This document concerns an Hpt domain-containing protein from Candidatus Thiosymbion oneisti and a nanobody designed to bind it.

Target sequence: MEEKRVNTESIATDLPAWDEAAALEIAGDNLDLARELVQMLVRGLPQDLSDLRRCFQASDWPLLTATAHRMRGATSYCGVPALDAHLKALEDSAKAGDRERVDAELAQVVREAERLTRTMTPTE

Starting design: EVQLQASGGGFVQPGGSLRLSCAASGSTSSVEMWGWFRQAPGKEREFVSAIRVGRGIISYYADSVKGRFTISRDNSKNTVYLQMNSLRAEDTATYYCAPLFGAGSGGYYEYWGQGTQVTVSS

Modelled complex:
Amino acid sequence: MEEKRVNTESIATDLPAWDEAAALEIAGDNLDLARELVQMLVRGLPQDLSDLRRCFQASDWPLLTATAHRMRGATSYCGVPALDAHLKALEDSAKAGDRERVDAELAQVVREAERLTRTMTPTE
Amino acid sequence: EVQLQASGGGFVQPGGSLRLSCAASGSTSSVEMWGWFRQAPGKEREFVSAIRVGRGIISYYADSVKGRFTISRDNSKNTVYLQMNSLRAEDTATYYCAPLFGAGSGGYYEYWGQGTQVTVSS
């Protein structure tokens, strides 16, 4: 019950939301491309999260697995290690059909997607 | 559900040119960006070029190929091209194409097809 990690705003461990150095390496040192890839990812996250939630509500584990897998295809090019790690955990949990683990990992995916969005859309 | 076939590789001398093709089959109407990658033996796969389609066409290049390679798309044929000029020995690799965004489930996970070999040597 009170087992949330805590006393910090993010518990995505020590992984950054956006790892610019990793993103640049993936993008062949082209910063404009690195930024475009993560921006395209962020633009699609609201629909992606809606799809994941719908799959969860329907207990459609095969479709949830496929959706998480598709999202990881995109995250693998963006330098987003925290979101990617939780998407992998979500995918694995859905393959196992473990509703409680799926619920927990989906919450983490939502949290990391929101953190990434804030990181890439500064507000003053 | 998206399948990609890269072709057009071959042997060429330094300074030569090749044009690679990536023919797509399956449901590709949702793909928003296509990419070319390459992998030399014993090395990690590296990015070469990408083209964003829809909402305006924008092309991107790794610094190592900028100015020498040109990516383009024939929207009537669902085909992406990579024109490679001024080829160098370090461009020797197997070249793969992939959808980067908008592909259906499994269309971009780890299946890159067989790729096409480019060998640049004297």
């Amino acid at each position: 019950m009170e087992e949330k990690r805590v006393n910090t705003e993010s518990i995505a461990t020590d992984l950054p939301a956006w790892d610019e150095a990793a993103a640049l390496e993936i993008a062949g040192d082209n910063l404009d491309l690195a930024r475009e890839l993560v921006q395209m990812l962020v633009r699609g996250l609201p629909q992606d999260l809606s799809d994941l939630r719908r799959c969860f509500q329907a207990s459609d584990w095969p479709l949830l697995t496929a959706t998480a897998h598709r999202m990881r295809g995109a995250t693998s090019y963006c330098g987003v290690p925290a979101l990617d790690a939780h998407l992998k955990a979500l995918e694995d949990s859905a393959k196992a059909g473990d509703r409680e683990r799926v619920d927990a990992e989906l919450a983490q995916v939502v949290r990391e997607a929101e953190r990434l969005t804030r990181t890439m859309t500064p507000t003053e | 559900e998206v399948q990609l076939q890269a072709s057009g590789g071959g042997f060429v001398q330094p300074g030569g040119s090749l044009r690679l093709s990536c023919a797509a089959s399956g449901s590709t109407s949702s793909v928003e960006m296509w990419g070319w990658f390459r992998q030399a033996p014993g090395k990690e796969r590296e990015f070469v070029s990408a083209i964003r389609v829809g909402r305006g066409i924008i092309s991107y290049y790794a610094d190592s190929v900028k100015g020498r390679f040109t990516i383009s798309r024939d929207n009537s044929k669902n085909t992406v091209y990579l024109q490679m000029n001024s080829l160098r020995a370090e461009d020797t690799a197997t070249y793969y194409c992939a959808p980067l965004f908008g592909a259906g489930s499994g269309g971009y996970y780890e299946y890159w097809g067989q790729g096409t070999q480019v060998t640049v040597s004297s």

Every structure and every binding outcome described here is computed, not measured.

## F101L

Assessed with F101L, a CDR3 mutation, the binder is predicted to underperform the parent, here the starting design. In the parent, the binder's Phe101 lies against the target's Leu37, Met40, Leu41 and Ala74, a greasy patch on its helices. Leu101 keeps all of these except Leu41. The binder also settles differently on the target: its Tyr108 gains contact with Tyr77, while its Asp63 loses a backbone hydrogen bond to Gly28. A plausible reason is size, since leucine covers less hydrophobic surface than phenylalanine. The starting design stays the parent.

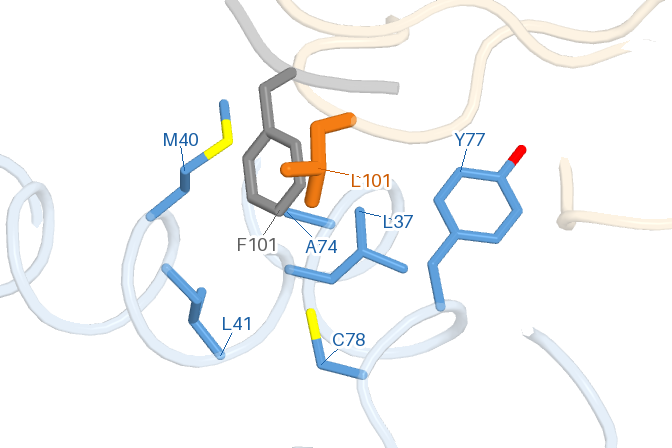
F101L in close-up, with the old side chain in gray, the new one in orange and the target's residues, including Leu37, Met40, Leu41 and Ala74, in blue. Throughout, dashed lines are the polar contacts of just the one model drawn; some don't hold up in repeat predictions, and the text doesn't count them.

## A98V

With A98V, near the start of CDR3, the binder is now predicted to bind the target as before. Ala98 has no lasting contact with the target, and Val98 manages only a marginal one with the target's Tyr77. Elsewhere, the binder's Asp63 no longer rests against Asp29. Two extra methyl groups at the edge of the interface probably bury too little new surface to matter. The mutation is not carried forward.

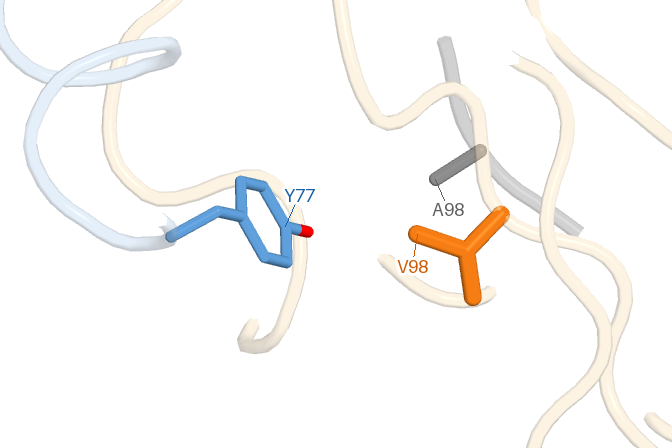
Close-up of A98V beside the target's Tyr77.

## E32L

The thing to know about E32L, in CDR1, is that it is predicted to weaken the interaction with the target. Glu32 of the binder makes slight contact with the target's Met40, whereas Leu32 sits firmly against it. On paper that is a good hydrophobic match, so the contacts don't explain the loss. The parent keeps Glu32.

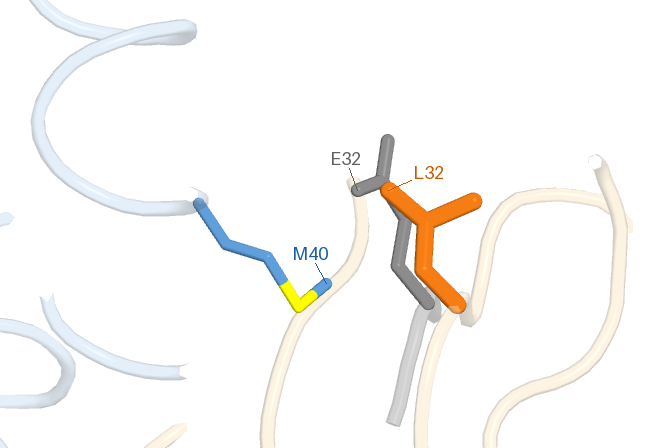
Close-up of E32L beside the target's Met40.

## Y108N

Carrying Y108N, in CDR3, the binder is predicted to be impaired in binding relative to the parent. Tyr108 lies against the target's Arg70, and Asn108 reaches nothing steadily. The binder's Phe37 also loses its contact with Tyr77, and Asp63 its contact with Asp29. Asparagine is smaller than tyrosine and has no aromatic ring, which likely leaves this part of the interface poorly filled. The parent is still the starting design.

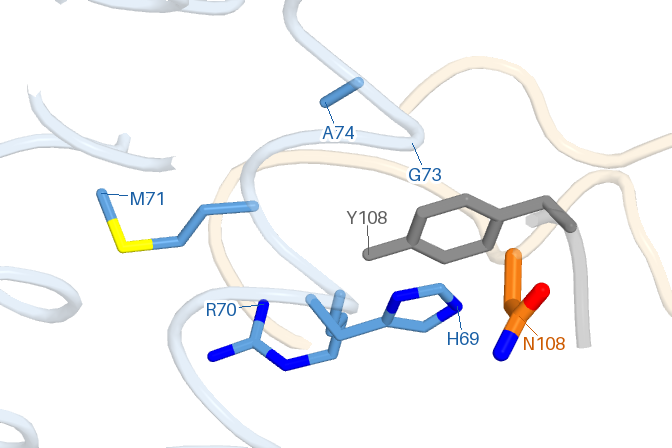
Close-up of Y108N, with the target's His69, Arg70, Met71, Gly73 and Ala74 drawn.

## S105L

Assessed with S105L, also in CDR3, the binder is predicted to underperform the parent. Ser105 only grazes the target's Arg70, while Leu105 lies against Tyr77. That new hydrophobic contact comes with a shift of the whole binder, in which Asp63 gives up its backbone hydrogen bond to the target's Gly28 and its contact with Asp29. Perhaps the bulkier side chain gains its own contact at the expense of the overall fit. Ser105 stays.

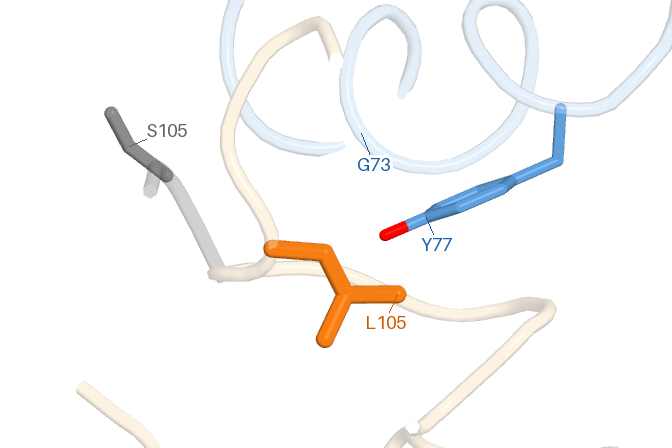
Close-up of S105L beside the target's Gly73 and Tyr77, with the old binder laid onto the new pose.

## E32P

With E32P, back in CDR1, the binder is now predicted to bind the target less readily. Like leucine at this position, Pro32 sits more closely against the target's Met40 than Glu32 does. This time there are losses elsewhere: the binder's Phe37 leaves Tyr77, and its Arg55 moves away from Arg43, a neighbor of like charge. Two nonpolar replacements now fare worse than glutamate, so more contact with Met40 is evidently not enough here. The parent is unchanged.

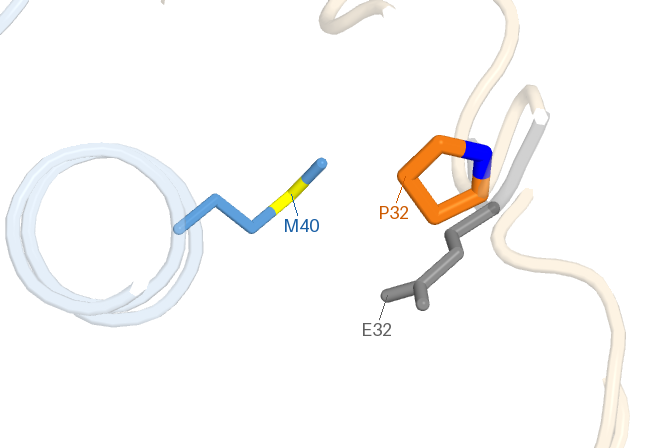
Close-up of E32P beside the target's Met40, with the old binder laid onto the new pose.

## L100A

The thing to know about L100A, in CDR3, is that it is predicted to weaken the interaction with the target. Leu100 rests against the target's Tyr77. Ala100 is too short to keep that contact and only brushes Leu37, while the neighboring Phe101 loses Leu41. The likely cause is lost hydrophobic surface, much as with F101L. Leu100 stays.

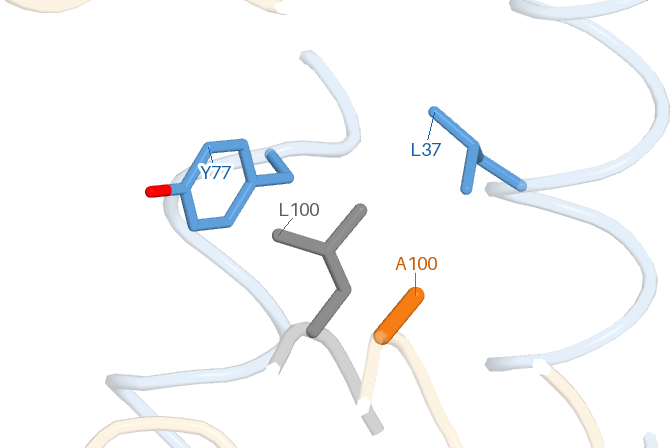
Close-up of L100A beside the target's Leu37 and Tyr77.

## G106P

Carrying G106P, in CDR3, the binder is predicted to be greatly improved in binding relative to the parent. Gly106 has no steady contact with the target, but Pro106 forms a backbone hydrogen bond to Tyr77. The binder shifts as well. Its Tyr108 now lies against Ile26 and makes a backbone hydrogen bond to Ser76, and its Phe47 reaches Gly28. Asp63 loses its backbone hydrogen bond to Gly28 and its place beside Asp29, a cost that appears affordable. Proline is much more rigid than glycine, so it may hold the loop in a shape that suits the target. G106P is carried forward, and the design that contains it is the new parent.

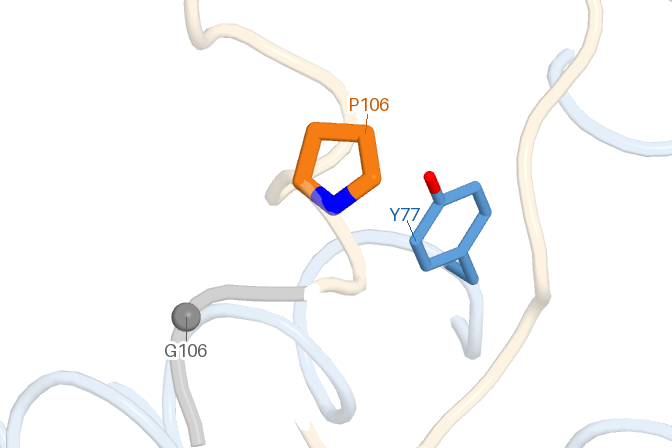
Close-up of G106P beside the target's Tyr77, with the old binder laid onto the new pose.

## I58R

Assessed with I58R, in CDR2, the binder is predicted to perform like the parent. Ile58 makes no steady contact, whereas Arg58 lies against the target's Asp32 and forms a salt bridge with it. The charges are well matched, yet nothing is gained overall. One possible reason is that both groups must give up water to pair, which can cancel the benefit. Ile58 stays.

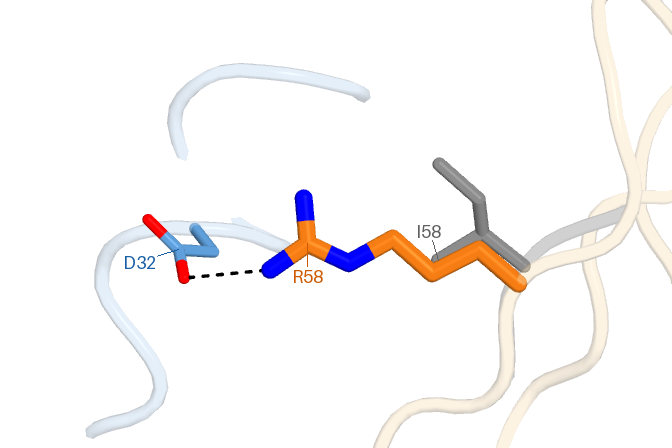
Close-up of I58R beside the target's Asp32.

## Y108S

With Y108S, the binder is now predicted to bind the target far less readily. In the current parent, Tyr108 sits against the target's Ile26, Ser76 and Tyr77 and makes its backbone hydrogen bond to Ser76. Ser108 just grazes His69 and Tyr77. The damage spreads to its neighbors, as Pro106 loses its hydrogen bond to Tyr77 and Tyr109 its contact with Ser76. Serine keeps a hydroxyl but has no ring, which suggests that the ring matters a great deal. Tyr108 stays.

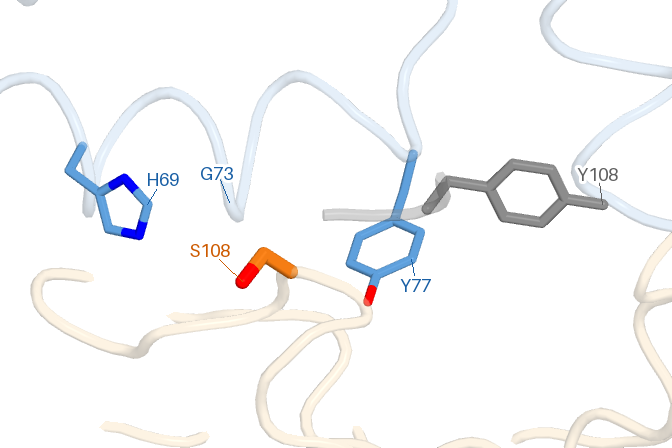
Close-up of Y108S beside the target's His69, Gly73 and Tyr77, with the old binder laid onto the new pose.

## Y108E

The thing to know about Y108E is that it is predicted to weaken the interaction with the target severely. Glu108 keeps none of Tyr108's contacts. Pro106 again loses its hydrogen bond to Tyr77, Phe47 leaves Gly28, and Arg52 no longer rests against Glu36. Asp63 recovers its backbone hydrogen bond to Gly28, but this does not rescue the design. A charged, nonaromatic side chain is probably a poor substitute beside Ile26 and Tyr77. The parent is unchanged.

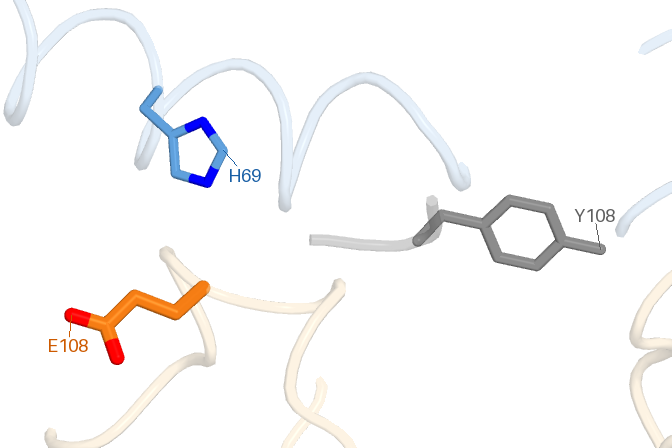
Close-up of Y108E beside the target's His69, with the old binder laid onto the new pose.

## E110H

Carrying E110H, near the end of CDR3, the binder is predicted to be impaired in binding relative to the parent. Glu110 hydrogen-bonds to the target's His69, and His110 makes no steady contact. Pro106 also loses its hydrogen bond to Tyr77, though Leu100 gains contact with Leu37. The mutation removes a negative charge next to a histidine, which may contribute. Glu110 stays.

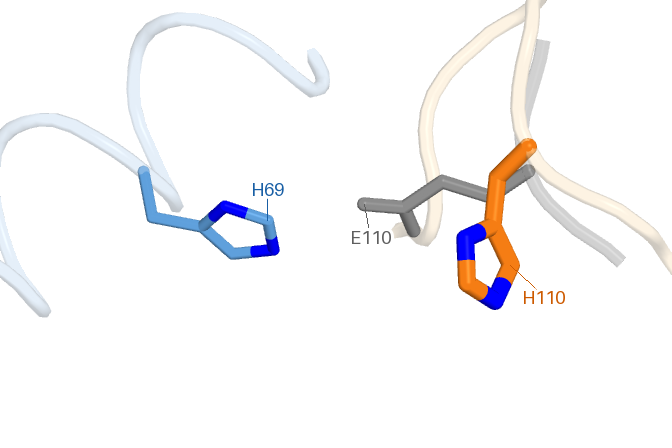
Close-up of E110H beside the target's His69.

## E110D

Assessed with E110D, the binder is predicted to outperform the parent. Asp110, one carbon shorter than glutamate, also loses the hydrogen bond to His69, so that bond cannot be what decides the outcome here. The gains lie elsewhere: the binder's Met33 reaches Leu37, Ala50 reaches Leu33, and Arg52 reaches Met40, while Phe101 gives up Leu37. Unlike histidine, aspartate keeps the negative charge, which may be part of the difference. E110D joins G106P in the new parent.

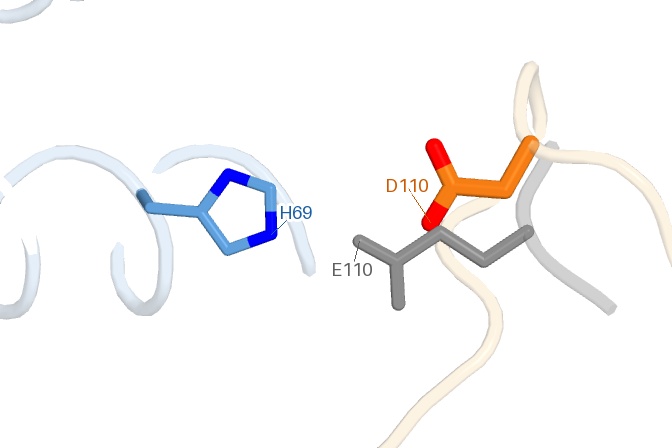
Close-up of E110D beside the target's His69.

## G107F

With G107F, in CDR3, the binder is now predicted to bind the target far less readily. Gly107 lightly touches the target's Gly73, Ser76 and Tyr77, and Phe107 lies squarely against Tyr77. The binder shifts, however, and Ala50 loses Leu33 while Leu100 loses Leu37. There is probably too little room for a large ring at this point in the loop. Gly107 stays.

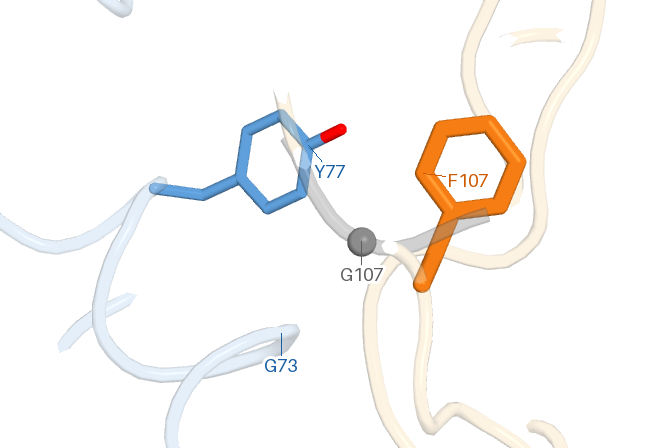
Close-up of G107F beside the target's Gly73 and Tyr77, with the old binder laid onto the new pose.

## Y108F

The thing to know about Y108F is that it is predicted to weaken the interaction with the target. Phe108 keeps every contact of Tyr108: Ile26, Ser76, Tyr77 and the backbone hydrogen bond to Ser76. Nearby, Phe101 gains Leu37 and Tyr77, while Met33 loses Leu37 and Ala50 loses Leu33. The mutation removes only a hydroxyl, so that polar group seems to matter, although the contacts don't show how. Tyr108 stays.

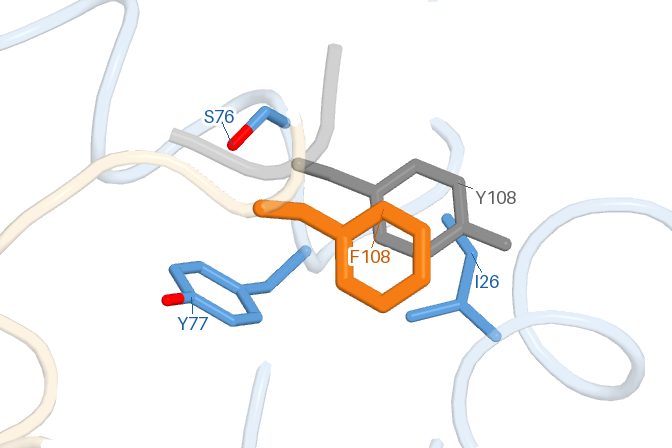
Close-up of Y108F beside the target's Ile26, Ser76 and Tyr77.

## The overall best

The best design is the starting nanobody with G106P and E110D, and it is predicted to bind far better than the start.

Final design: EVQLQASGGGFVQPGGSLRLSCAASGSTSSVEMWGWFRQAPGKEREFVSAIRVGRGIISYYADSVKGRFTISRDNSKNTVYLQMNSLRAEDTATYYCAPLFGAGSPGYYDYWGQGTQVTVSS

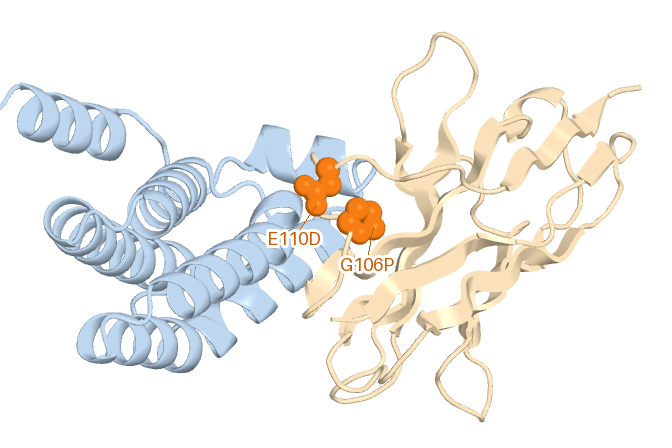
The whole final complex, with the target in pale blue, the binder in pale orange and the side chains that differ from the start as orange spheres.

## What this target wants from a binder

The predictions favor a CDR3 that lays hydrophobic and aromatic side chains over the target's helices. Position 101 favors phenylalanine over leucine, against Met40, Leu41 and Ala74. Position 100 favors leucine over alanine, near Leu37 and Tyr77.

Position 108 favors tyrosine, ring and hydroxyl together. Phenylalanine, asparagine, serine and glutamate all fare worse, although asparagine was tried only before G106P.

Loop shape appears to matter as much as contact. Proline is strongly favored over glycine at 106, while bulk is best avoided at 105 and 107, where leucine and phenylalanine gain contact with Tyr77 and still lose out. At 110, a short acidic side chain is favored over glutamate, and histidine is disfavored.

In CDR1, glutamate at 32 is favored over leucine and proline, for reasons the contacts leave open. In CDR2, Arg52 pairs with the target's Glu36 in the final design, a sensible match of charges that no mutation tested directly. Positions 58 and 98 look tolerant, and the salt bridge gained at 58 is a reminder that a new contact alone doesn't promise better predicted binding.